A minibinder against bacterial 6-carboxy-5,6,7,8-tetrahydropterin synthase

A lone leucine, set in a loop just ahead of a histidine-glycine-histidine stretch, marks this site on 6-carboxy-5,6,7,8-tetrahydropterin synthase. Around it lie short strand segments, further histidines and a few charged side chains. All the structures and outcomes described here come from a model's predictions, and none has been measured.

The target sequence is: MPIVKLNCIVTFAASHFLTKYKGKCENLHGHNYKLVITIEDTVKENGMAIDFKDIKQIAEDKVLKIVDHRHLNDIIDNPSAENLAVWVWDKLKNDLPLIKLTVFETEDYYCEYEGK

The 70-residue starting binder is: DDELVESFEKAVKEGKKLFRWLDENGVVIIERQGDKYGVALYSKKKNKWKNSVVSLENAKIELKEWIREQ

Computed backbone of the complex, before any changes:
Amino acid sequence: MPIVKLNCIVTFAASHFLTKYKGKCENLHGHNYKLVITIEDTVKENGMAIDFKDIKQIAEDKVLKIVDHRHLNDIIDNPSAENLAVWVWDKLKNDLPLIKLTVFETEDYYCEYEGK
Amino acid sequence: DDELVESFEKAVKEGKKLFRWLDENGVVIIERQGDKYGVALYSKKKNKWKNSVVSLENAKIELKEWIREQ
């Protein structure tokens, strides 16, 4: 049976600040984050892998309802794109066959995390 | 809205470091950073953030402008 990679894109709006070496904080910033959820699944006998609506619903329930329209420092310690990616992985790993998360903080800056 | 500005002014008077406001128009986050204020304003209508570091008085002005733009 064929193996496919499926990508589900969701977005959310959140703010953060980052703590640098010796406890110095960077300025507060709000971002329109984009999260690309990459999974691997088999095409079943009915010609379908996991339904895109189910992937999106899981992401909404496990991630977006927690972070969207929020200040990330209330949720995640030192919420860099990297730490956010790891946090999201932990939230989704038991519900989806994840192979990669991609977190865009801006259009030009992103972090990929593969679970290691 | 005057309620949002008054709520921020109350938070400042109470010495709070972080002010958060969420409504149907968006998100307001304002953090005291020494003698200045970090201001992050999200508009749902525009799907856009405005970020600045300003004086207390300019933070109030930006907040009033944000309210007016909704």

Each round mutates the parent sequence, meaning the best design so far, and is judged against it. All mutations are in the binder, and residues of the enzyme are marked as the target's.

Round 1. I29V removes a methyl group from the binder's second strand. The model cannot place the starting design reliably, so I29 has no contacts to assign. The variant outperforms the start in silico and becomes the parent sequence. V29 rests against target L28, a natural pairing of two aliphatic side chains. Valine may fit the neighboring residues better, but with no earlier pose to compare, the reason is uncertain.

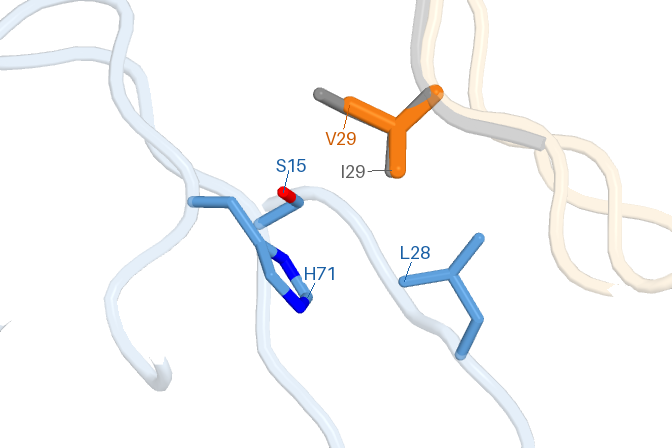
I29V with target S15, L28 and H71, showing the old side chain in gray, the new one in orange and target residues in blue. Each close-up shows one of several predicted models, with close polar atoms joined by dashes; only those that persist from model to model count as bonds in the text.

Round 2. A40E/V53F changes a third-strand alanine that touches target L28 and a fourth-strand valine that touches target N27. The pair is predicted to be severely damaging, and the parent sequence stands. The variant has no dependable pose. A charged glutamate would be a poor neighbor for leucine, and phenylalanine may be too bulky, but their effects cannot be separated.

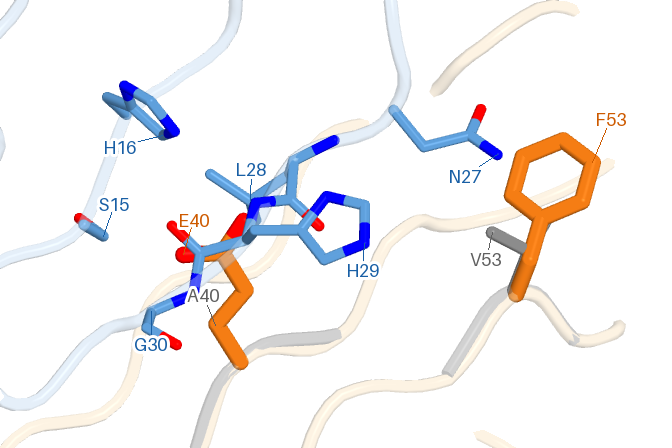
A40E/V53F overlaid on the parent's pose, with target S15, H16, N27, L28, H29 and G30.

Round 3. A40G/Y42L alters two third-strand residues: A40, against target L28, and Y42, against target A13 and H69. By the model, this variant is far less likely to bind, and it is dropped. No reliable complex emerges. Glycine removes a methyl group and tends to loosen a strand, while leucine lacks the flat face and reach of tyrosine. Either loss could be responsible.

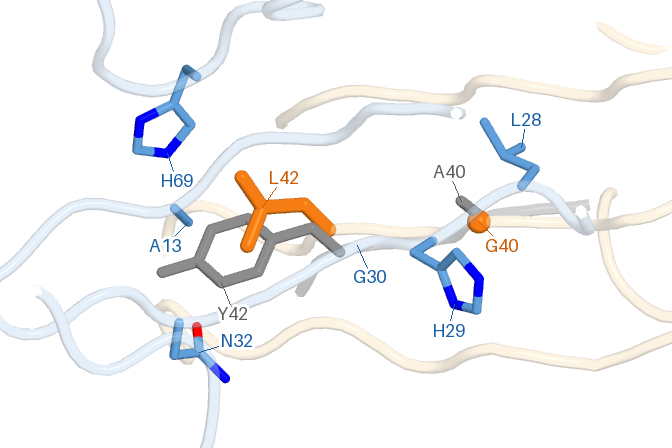
A40G/Y42L with target A13, L28, H29, G30, N32 and H69.

Round 4. W49A replaces a fourth-strand tryptophan that lies across target A13, A14, S15, G30 and H31 and hydrogen bonds to target N32 and the backbone of target H31. The mutant underperforms badly in silico and is not kept. The model no longer settles on a pose. Small target residues presumably leave a shallow surface that a broad indole can cover and a methyl group cannot. As the only change, this mutation identifies W49 as an anchor.

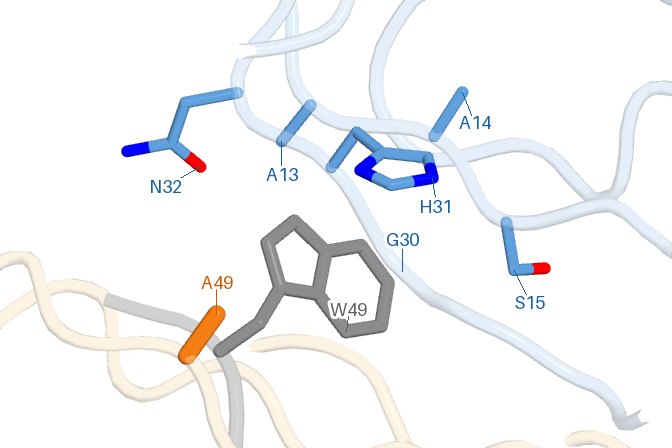
W49A overlaid on the parent's pose, with target A13, A14, S15, G30, H31 and N32.

Round 5. L22R/K44I changes a first-strand leucine and a loop lysine, both in contact with target H69. The combination is predicted to be advantageous, and both mutations enter the parent sequence. R22 and I44 each still touch target H69, although R22 brings a positive charge close to target R70. Isoleucine may give the histidine ring a firmer nonpolar surface than lysine does, but neither mutation can be credited alone.

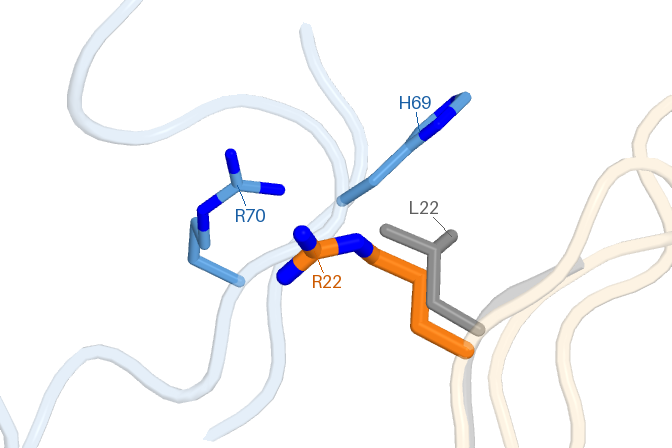
L22R with target H69 and R70.

Round 6. V29F puts an aromatic ring on the second strand, where valine now touches target L28 and H71. The mutation is predicted to be tolerated, with no real gain, so valine stays. F29 keeps those partners and also reaches target S15 and R70. Binder L18 gains contact with target H71 and binder E31 with target L28, while binder R22 loses target H69. There appears to be room for a larger nonpolar residue, though the extra contact brings no net benefit.

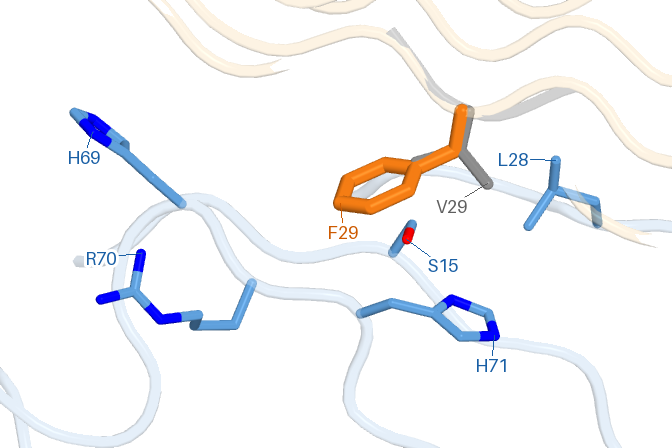
V29F with target S15, L28, H69, R70 and H71.

Round 7. L18N makes a polar residue of a first-strand leucine that only grazes target H71. In silico the variant is about level with the parent sequence, which is retained. N18 has no consistent partner on the target, and binder N47 loses its hydrogen bond to target N32. Position 18 probably lies too near the rim for its hydrophobicity to matter much.

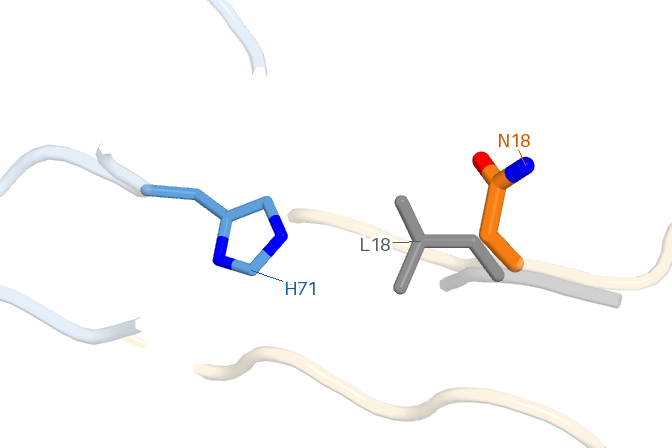
L18N with target H71.

Round 8. V27R/Q33T changes two second-strand residues: V27, which sits against target H69, and Q33, which brushes target N27 and L28. The model finds the variant much less likely to bind, and neither mutation is carried forward. Its position on the target becomes uncertain. A long, charged arginine could be hard to accommodate in a valine's space, although the threonine may contribute too.

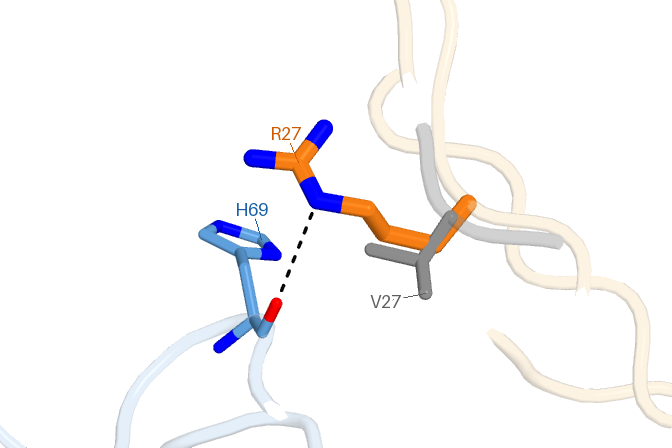
V27R with target H69.

Round 9. A40S adds a hydroxyl to the alanine facing target L28. This is predicted to be highly damaging, so A40 remains. The variant cannot be placed with confidence. A hydroxyl pressed against leucine would give up water without finding a hydrogen-bond partner. Together with the glutamate and glycine variants, this suggests a snug nonpolar space suited to a methyl group, though only serine is tested alone.

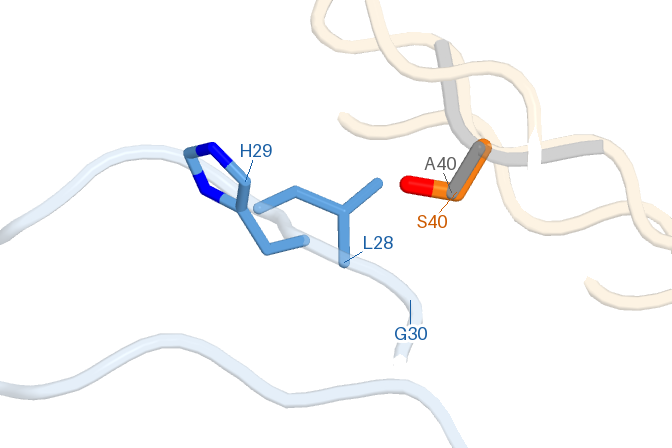
A40S with target L28, H29 and G30.

Round 10. R20E reverses the charge of a first-strand arginine that forms a salt bridge with target D74. The mutant outperforms the parent sequence in silico and replaces it. E20 lies against target H71, with its carboxylate near the like charge of target D74. The histidine contact may help, and an exposed salt bridge is often worth little, but the contacts do not fully explain the gain.

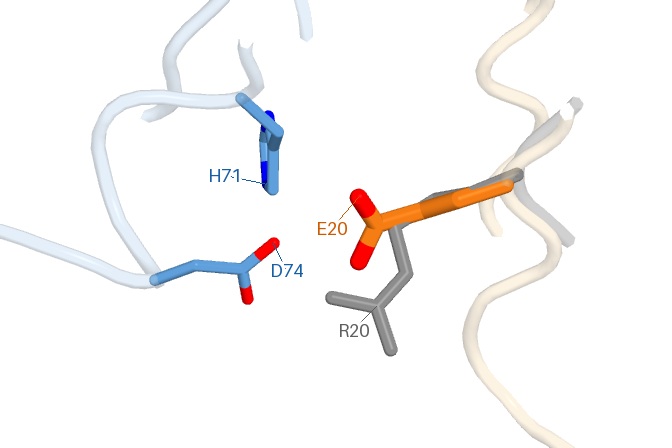
R20E with target H71 and D74.

Round 11. V27I lengthens the second-strand valine next to target H69 by one carbon. By the model, binding becomes far less likely, and the mutation is discarded. I27 still touches target H69, so no lost contact accounts for the drop. Tight space is a plausible cause, and would also fit the arginine variant in round 8.

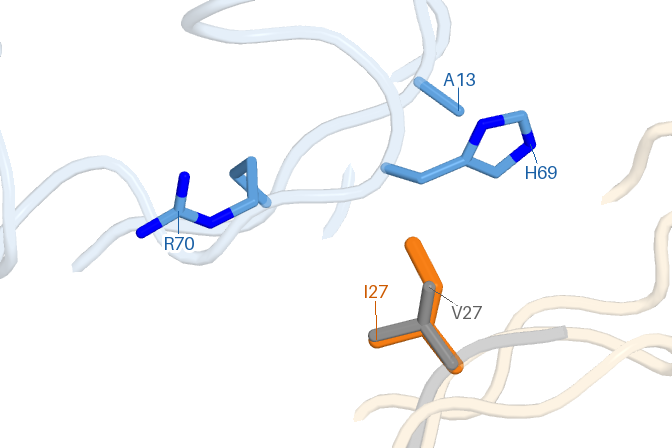
V27I with target A13, H69 and R70.

Round 12. I30A/N51P changes a second-strand isoleucine in slight contact with target L28 and a fourth-strand asparagine. That asparagine rests on target H29 and hydrogen bonds to it and to the backbone of target G30. The double mutant underperforms by a wide margin in silico, leaving the parent sequence in place. No trustworthy pose remains. Proline removes the side-chain amide and disrupts strands, while alanine may weaken the binder's own packing, so the cause is unresolved.

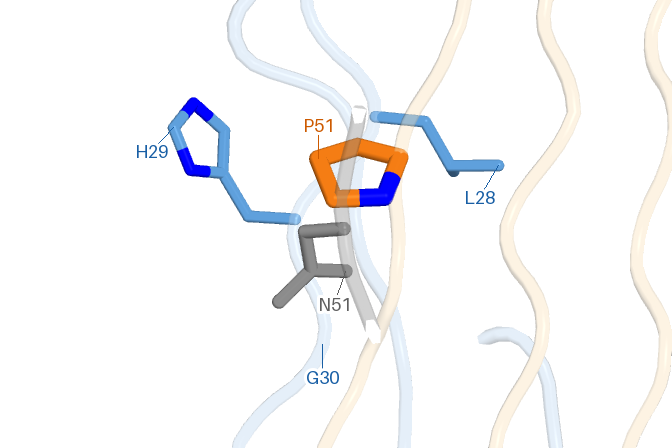
N51P with target L28, H29 and G30.

Round 13. V27S puts a small polar residue in place of the valine against target H69. It is predicted to be damaging, though less so than isoleucine, and V27 is kept. S27 trades the packing contact for a hydrogen bond to the backbone of target H69. The variants at this position suggest that it needs nonpolar contact within a strict size limit, and that a hydrogen bond is an incomplete substitute.

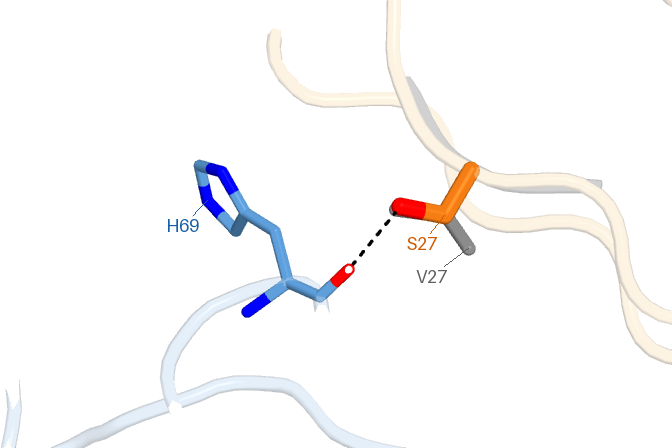
V27S with target H69.

Round 14. E31R reverses the charge of a second-strand glutamate that touches target F17. The model rates this variant more likely to bind, and it becomes the parent sequence. R31 lies against both target F17 and L28, while binder Q33 gains hydrogen bonds to target N27 and the backbone of target L28. Arginine's long chain and flat guanidinium probably cover these hydrophobic residues better, and may help seat the adjoining stretch of strand.

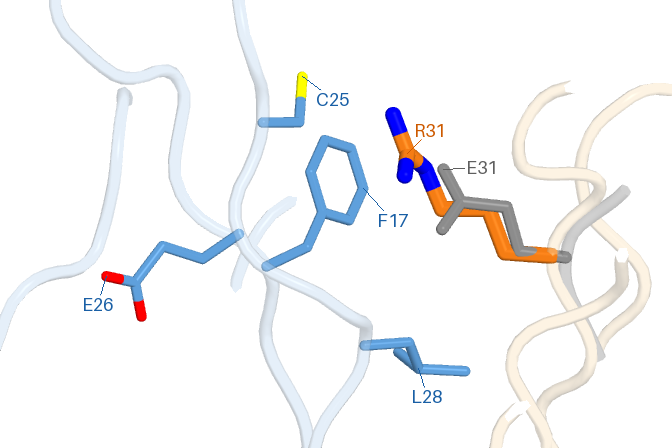
E31R with target F17, C25, E26 and L28.

Round 15. V53S swaps the fourth-strand valine touching target N27 for serine. The change is predicted to be tolerated but brings no advantage, so the parent sequence is unchanged. S53 makes only glancing contact with target N27. Packing against this polar loop residue seems to contribute little.

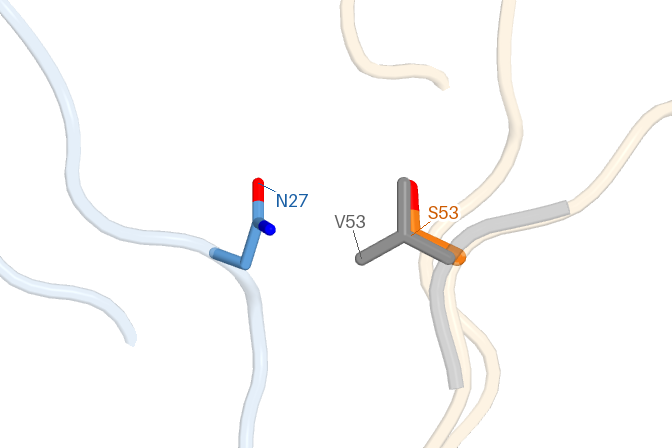
V53S with target N27.

Round 16. L18T shortens the first-strand leucine, which in the current parent sequence rests on target H71. The two designs perform about equally in silico, and leucine is retained. T18 scarcely reaches target H71, while binder N51 gains a hydrogen bond to target H29. As with asparagine in round 7, the result points to a permissive edge position.

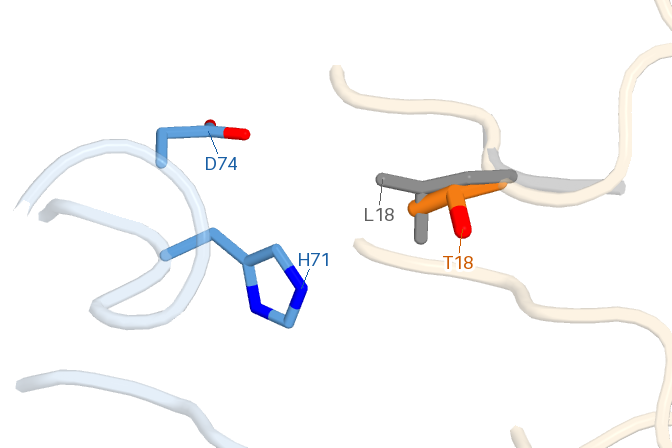
L18T with target H71 and D74.

Round 17. Y42A/W49I replaces two aromatics. Y42 touches target A13 and H69, and W49 covers target A13 to S15, G30 and H31, with hydrogen bonds to target H31 and N32. The predicted damage is large, and both aromatics stay. The model finds no convincing pose. Isoleucine is hydrophobic but lacks the indole's flat surface and NH donor. Losing W49 could be enough, given round 4, so the role of Y42 remains unproven.

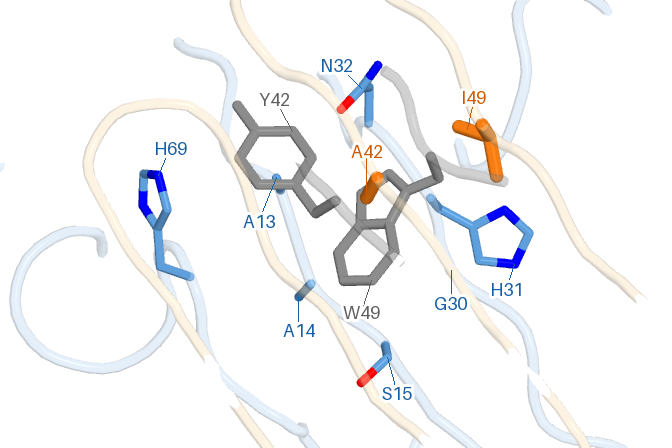
Y42A/W49I with target A13, A14, S15, G30, H31, N32 and H69.

Round 18. V29Q/W49Y changes the valine against target L28 and H71, along with the tryptophan that spans the surface around target A14 and G30. This variant strongly underperforms in silico and is not adopted. Q29 exchanges its packing for hydrogen bonds to target S15 and the backbone of target R70. Y49 still touches target A13, A14, G30 and H31, but loses target S15 and the tryptophan's hydrogen bonds. Binder E20 also leaves target H71. The new polar contacts apparently fail to offset these losses, for which either mutation may be responsible.

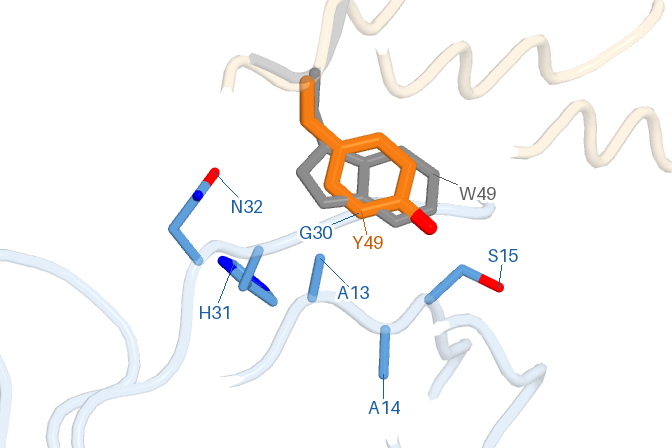
W49Y with target A13, A14, S15, G30, H31 and N32.

The best design is the one from round 14, carrying R20E/L22R/I29V/E31R/K44I. It far outperforms the start in silico, and its interface is predicted with confidence.

Its sequence is: DDELVESFEKAVKEGKKLFEWRDENGVVVIRRQGDKYGVALYSIKKNKWKNSVVSLENAKIELKEWIREQ

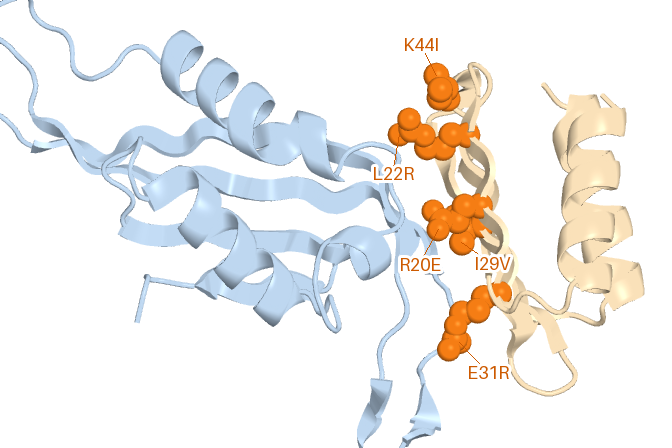
The final complex, with the target in pale blue, the binder in pale orange and side chains that differ from the start as orange spheres.

For this target, the predictions favor a binder sheet with one broad aromatic anchor and closely fitted small nonpolar residues. The anchor is tryptophan at binder position 49, covering target A13 to S15, G30 and H31 and hydrogen bonding to target H31 and N32. Around target L28, the model prefers alanine at binder position 40, a nonpolar residue such as valine or phenylalanine at 29, and arginine at 31, which also reaches target F17. Against target H69 it favors valine at binder position 27. Binder Y42, I44, Q33, N47 and N51 complete the modelled interface and are reasonable to keep, although none is tested alone.

The rim is more forgiving in these predictions. Binder positions 18 and 53 accept small polar residues, and glutamate is preferred to arginine at 20 despite the nearby target D74, so charge pairing alone is a poor guide. The changes to avoid, by the model, are shrinking W49, making position 40 polar, enlarging V27, and giving up close nonpolar packing for a new hydrogen bond.